The target is a DUF2141 domain-containing protein from the Bacteroidota/Chlorobiota group, possibly a single domain of a larger protein. Its binding site is made mostly of loops, with neighbouring strands and a little helix. The binder is a nanobody.

Target sequence: MKRQFLSILFLLFFVGVFSQTHSLTLEIKGCDNSGGNLMIAGFKGAKDFNKKENSAFNKSEKVENSTLKLSFHNIEEGDYAIAIYHDQNLDNKLNLNQIGIPIEGFGFSGNYSIFKRPKFKDCSFTIRNDTTIVINMHYLWN

Starting nanobody: EVQLVESGGGLVQAGGSLRLSCVASGINIKNNQLAWYRQPPGNERDWVATIIGDITEYADSVKGRFTVSRDNAKNTLYLQMNSLEPEDTATYYCWDQGLDIWGQGTLVTVSS

Residues are numbered sequentially along each chain, not by an antibody scheme. Nothing here is measured in a laboratory: the structures and all effects on binding come from computation. Each variant carries one mutation and is compared with the template, the best design up to that point.

## Asp100→Asn

Relative to the template, would Asp100→Asn in the binder's CDR3 be expected to raise or lower binding?

Prediction: Lower it, most likely, and by a lot. Asp100 forms a salt bridge with target Arg117, whereas the variant has no reliable docked position. Asparagine is similar in size but neutral, which suggests that the negative charge matters.

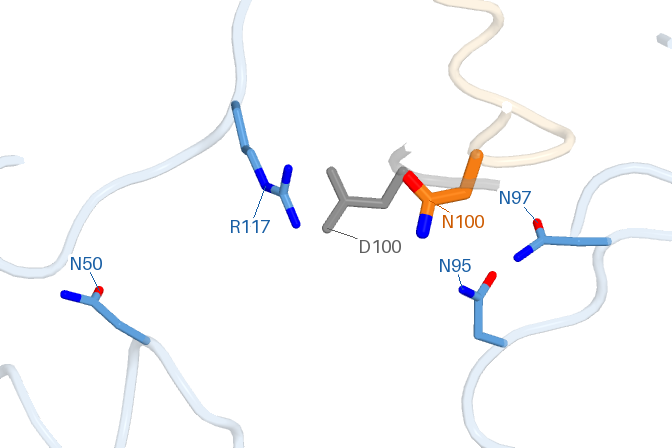
Binder Asp100→Asn near target Asn50 and Arg117, with the old side chain gray, the new one orange and target residues blue. Throughout, dashed lines are the polar contacts of just the one model drawn; the discussion ignores those that don't recur across predictions.

## Asp100→Tyr

Suppose Asp100→Tyr were introduced into the binder instead. What would happen to its binding?

Prediction: It would probably weaken sharply. The salt bridge gives way to a complex that cannot be placed with confidence. An aromatic ring can lie against arginine, but here it seems no substitute for a carboxylate.

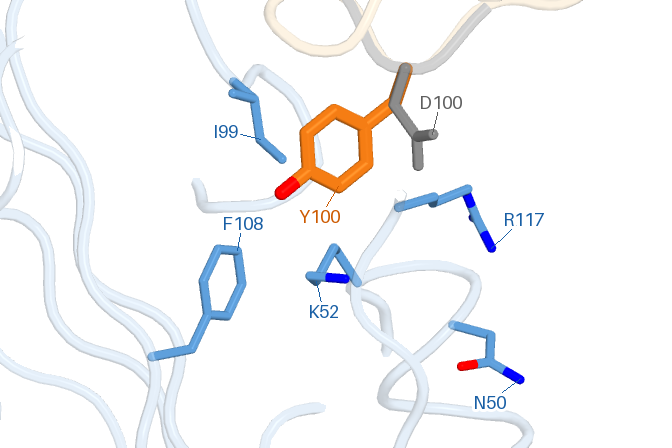
Binder Asp100→Tyr, laid onto the template's pose, near target Ile99, Phe108 and Arg117.

## Ile52→Phe

Is the Ile52→Phe variant, in CDR2, worth pursuing for binding?

Prediction: No, it is expected to bind worse. Binder Ile52 rests against target Phe115 and Leu140; with phenylalanine, the docking becomes uncertain. Both side chains are hydrophobic, so the ring's size or shape may be the obstacle.

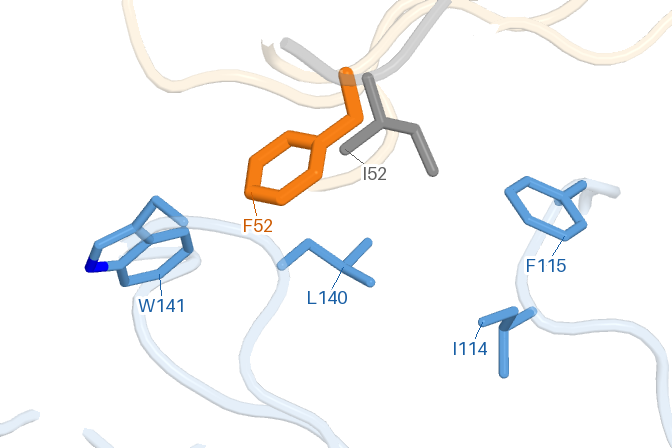
Binder Ile52→Phe beside target Phe115 and Leu140.

## Trp95→Tyr

Does Trp95→Tyr, in CDR3, retain, exceed or fall short of the template's binding?

Prediction: It likely retains it. Binder Trp95 lies against target Lys116 and Arg117. Tyrosine loses the lysine contact but keeps the arginine and hydrogen-bonds to it, while binder Gln97 gains hydrogen bonds to the target backbone at Ile114, Lys116 and Arg117. Gains and losses may cancel, and the template keeps tryptophan.

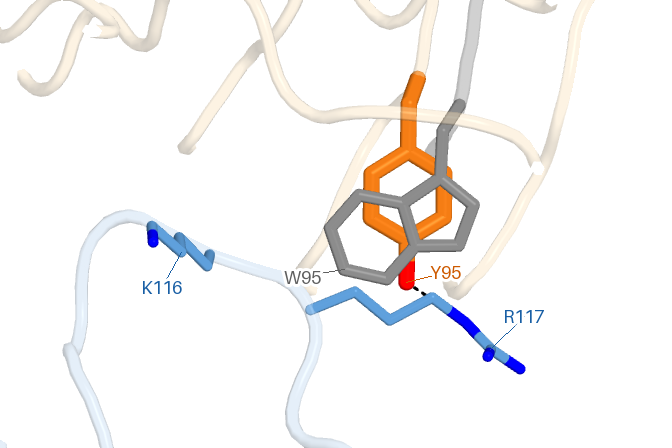
Binder Trp95→Tyr beside target Lys116 and Arg117.

## Thr50→Ser

Would Thr50→Ser, in CDR2, be expected to strengthen or weaken binding?

Prediction: Weaken it greatly, most likely. Binder Thr50 both touches target Phe115 and hydrogen-bonds to its backbone, but the serine variant finds no dependable pose. Serine keeps the hydroxyl, so the missing methyl group may supply packing or hold that hydroxyl in position.

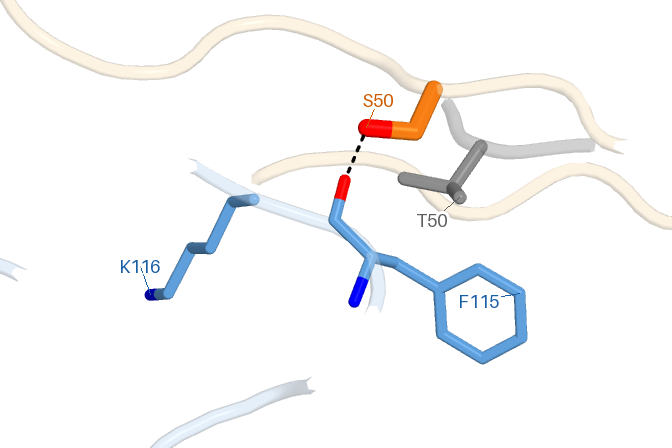
Binder Thr50→Ser beside target Phe115 and Lys116.

## Ile55→Leu

Suppose the binder carried Ile55→Leu in CDR2. How would binding respond?

Prediction: Probably little change at all. Ile55 contacts target Phe115, while leucine makes no lasting contact with the target. That contact therefore appears dispensable, and the template stays as it is.

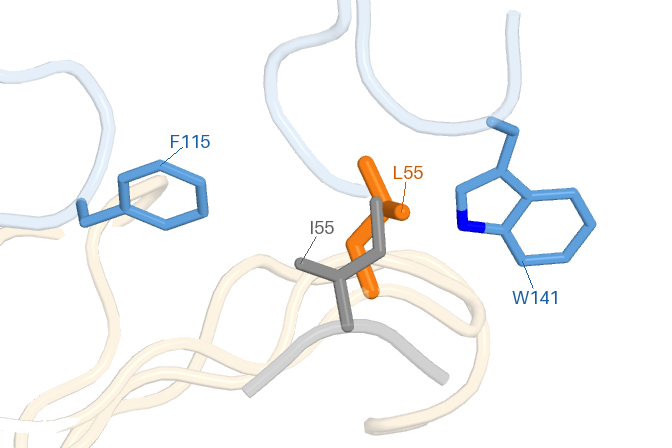
Binder Ile55→Leu near target Phe115 and Trp141.

## Glu57→Thr

Is Glu57→Thr, also in CDR2, worth pursuing?

Prediction: No, modelled binding is far worse. Binder Glu57 lies against target Phe115, and the threonine variant has no trustworthy placement. A shorter, branched side chain may fail to reach the ring, though that contact alone hardly explains so large a loss.

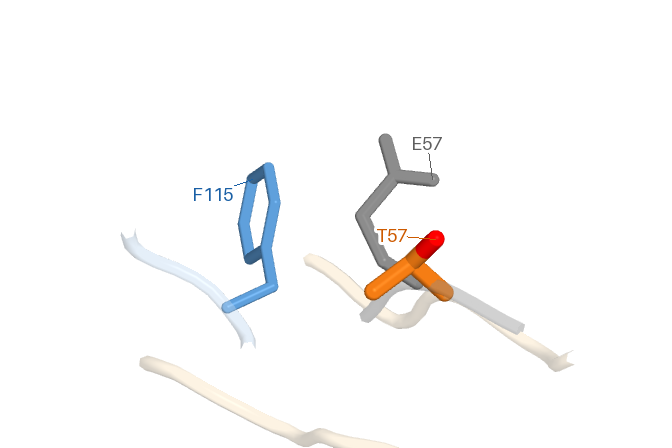
Binder Glu57→Thr beside target Phe115.

## Gln33→Phe

Does Gln33→Phe, in CDR1, match, exceed or fall short of the template?

Prediction: It likely exceeds it. Binder Gln33 hydrogen-bonds to the backbone of target Ile114. Phenylalanine gives up that bond and nestles against target Ile114, Phe115 and Leu140. Covering this hydrophobic patch seems worth more than the polar contact, and the variant becomes the template.

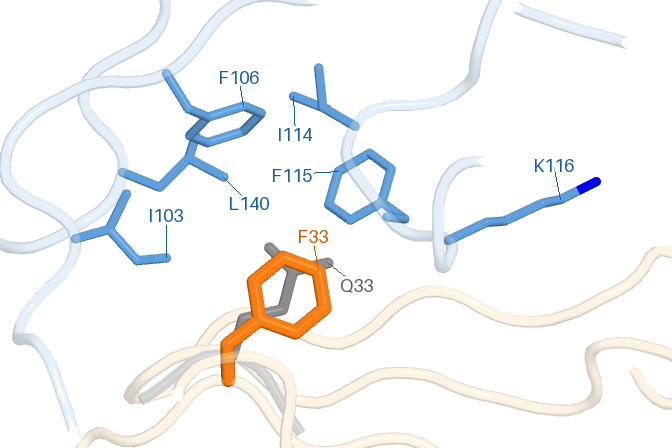
Binder Gln33→Phe among target Ile114, Phe115 and Leu140.

## Asp100→Glu

Against this new template, would Asp100→Glu in CDR3 raise or lower binding?

Prediction: Lower it, most likely. Binder Glu100 loses the salt bridge to target Arg117 and only grazes target Asn50, Lys52, Tyr85 and Ile99. The charge is preserved but the side chain is longer. Together with the asparagine and tyrosine variants, this suggests that both charge and reach count.

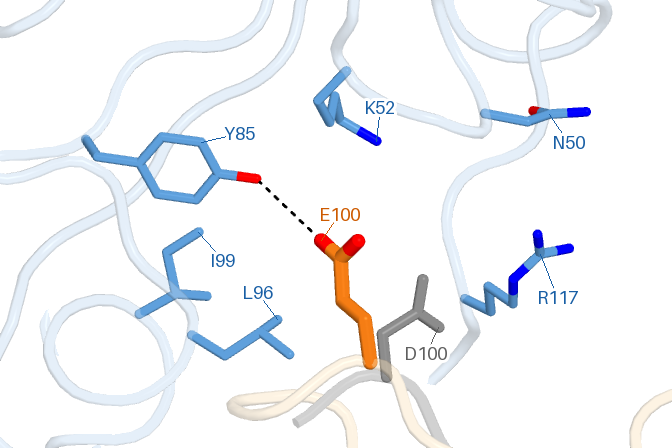
Binder Asp100→Glu near target Asn50, Lys52, Tyr85, Ile99 and Arg117.

## Ile55→Lys

What would happen to binding if Ile55→Lys were introduced into CDR2?

Prediction: It would likely improve. In this template binder Ile55 only brushes target Phe115, and lysine just as lightly brushes target Leu140, so the contacts do not explain the gain. A flexible, charged side chain may suit this peripheral spot better than isoleucine or leucine. Lys55 joins Phe33 in the template.

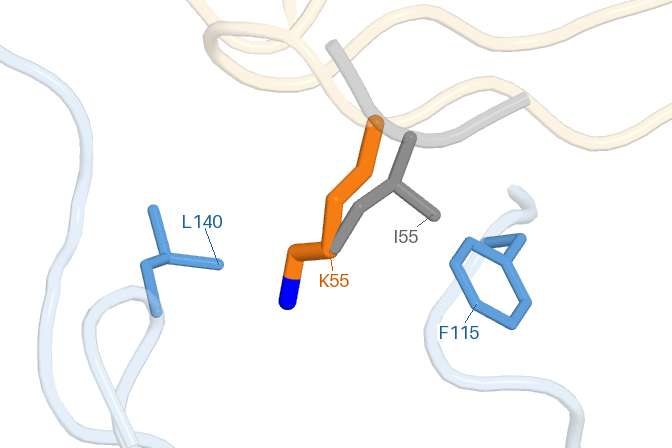
Binder Ile55→Lys near target Phe115 and Leu140.

## Phe33→Ile

Is the Phe33→Ile variant, in CDR1, worth pursuing for binding?

Prediction: No, it is expected to bind worse. Binder Phe33 contacts target Ile114, Phe115 and Leu140. Isoleucine keeps Leu140 and reaches target Phe106, but loses Ile114 and Phe115 as the pose shifts. Binder Ile52 picks up target Ile114, apparently without making good the loss. The patch seems to prefer a broad ring to either a smaller hydrophobe or glutamine.

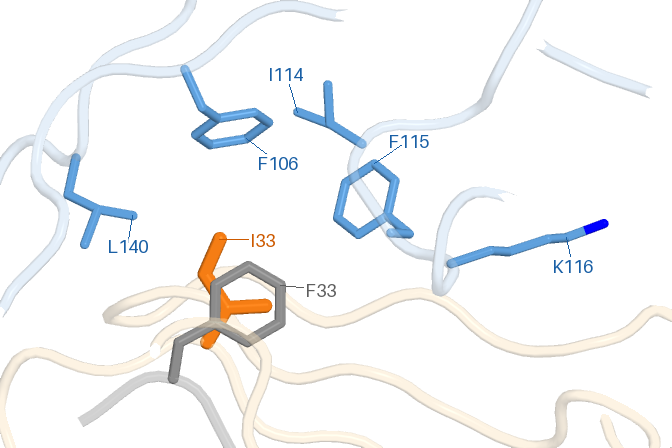
Binder Phe33→Ile among target Phe106, Ile114, Phe115 and Leu140.

## Asn32→Phe

Does Asn32→Phe, in CDR1, retain, exceed or fall short of the template's binding?

Prediction: It probably falls short. Binder Asn32 hydrogen-bonds to the backbone of target Gly100 and sits against target Pro102. With phenylalanine the binder repositions, and the ring merely skims target Trp141. A polar anchor seems to be lost with little packing in return.

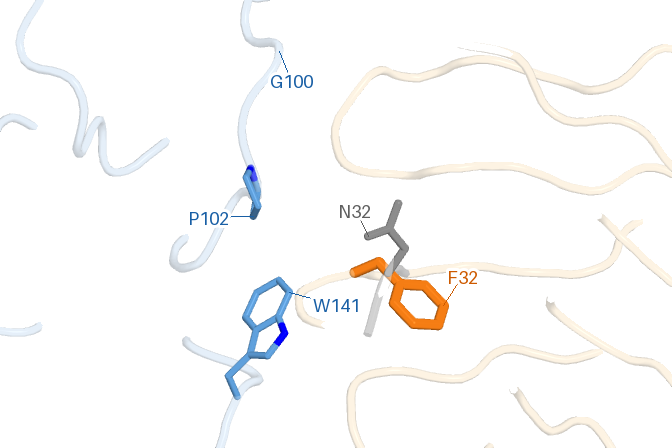
Binder Asn32→Phe near target Gly100, Pro102 and Trp141.

## Asn31→Arg

Would Asn31→Arg, in CDR1, be expected to raise or lower binding?

Prediction: Neither; it would likely leave binding unchanged. Binder Asn31 has only a glancing contact with target Pro102, and arginine adds an equally faint one with target Trp141. The position seems too marginal for the added length and charge to matter, and the template keeps asparagine.

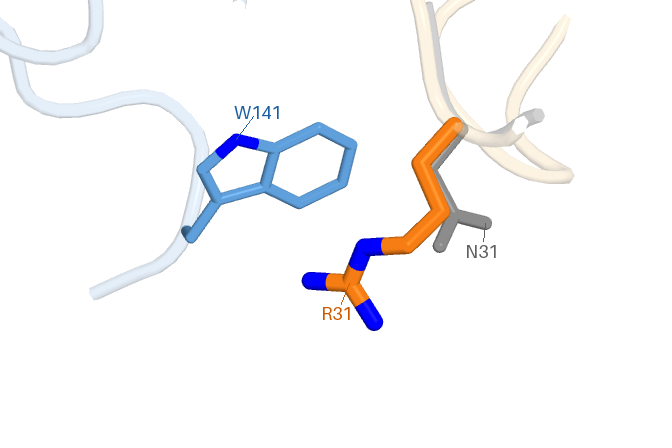
Binder Asn31→Arg near target Trp141.

## Gln97→Phe

Suppose Gln97→Phe were introduced into CDR3. What would happen to binding?

Prediction: It would likely improve. Binder Gln97 hydrogen-bonds to the backbone of target Ile103, whereas phenylalanine settles against target Tyr85, Phe106 and Phe108 on the strands. The pose shifts, bringing binder Phe33 against target Phe106 and binder Lys55 against target Asn142. Packing among aromatic rings plausibly outweighs the lost bond, and Phe97 is carried into the template.

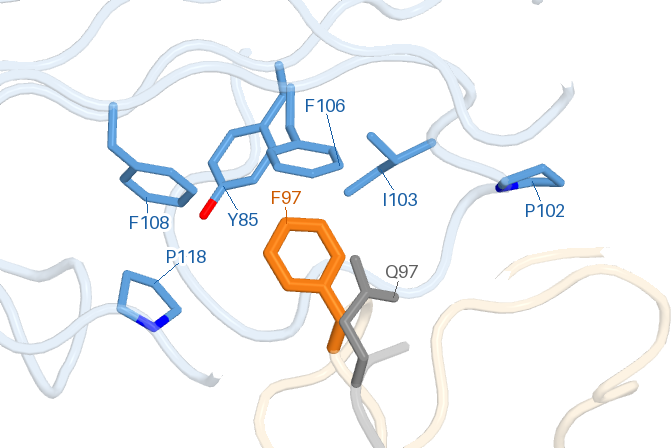
Binder Gln97→Phe among target Tyr85, Ile103, Phe106 and Phe108.

## Ile52→Tyr

Is Ile52→Tyr, in CDR2, worth pursuing on this template?

Prediction: No, it is expected to bind worse. Tyrosine touches target Phe115 and Leu140 just as isoleucine does, but binder Thr50 loses its packing against target Phe115, and binder Lys55 its packing against target Asn142. As phenylalanine also fares poorly here, a ring may crowd its neighbours.

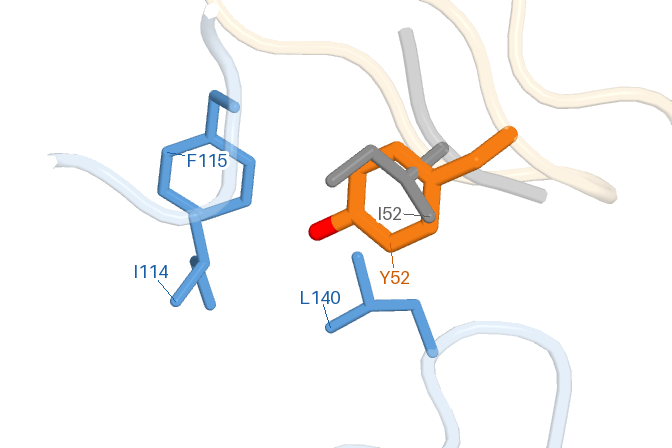
Binder Ile52→Tyr beside target Ile114, Phe115 and Leu140.

## What the target favors

The best design combines Gln33→Phe, Ile55→Lys and Gln97→Phe. It is predicted to bind far better than the starting nanobody, with moderate confidence in the modelled interface.

Final nanobody: EVQLVESGGGLVQAGGSLRLSCVASGINIKNNFLAWYRQPPGNERDWVATIIGDKTEYADSVKGRFTVSRDNAKNTLYLQMNSLEPEDTATYYCWDFGLDIWGQGTLVTVSS

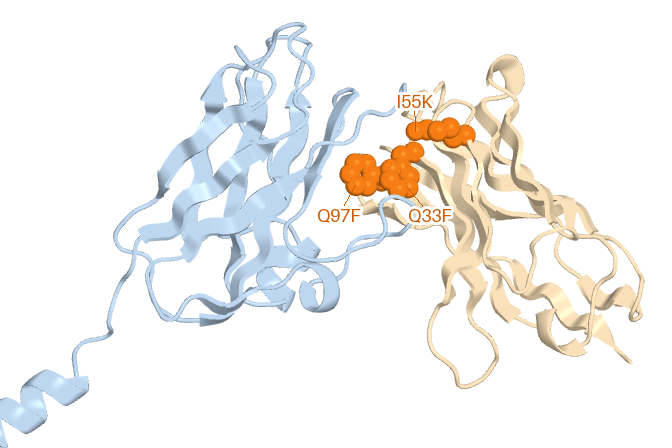
The final complex, with the target pale blue, the binder pale orange and the side chains that differ from the start as orange spheres.

The predictions favor a binder that grips the target loop from Ile114 to Arg117 and covers the hydrophobic surface beside it. Phenylalanine suits binder position 33, against target Phe106, Ile114, Phe115 and Leu140, and position 97, against target Tyr85, Phe106 and Phe108.

Around target Phe115, they favor keeping the binder's Thr50, compact Ile52 and long Glu57. Target Arg117 calls for a short acid, Asp100, with either tryptophan or tyrosine at binder position 95. Binder framework residues Tyr37 and Trp47 hydrogen-bond to this loop's backbone and Trp102 lies against target Arg117, though their importance is untested. At the margins, the predictions prefer lysine at binder position 55, which ends up hydrogen-bonded to the backbone of target Asn142, and accept asparagine or arginine at 31.

They argue against rings at binder positions 32 and 52, against shrinking Phe33, Thr50 or Glu57, and against neutralizing or lengthening Asp100. Even conservative substitutions at these anchors can carry a heavy predicted cost.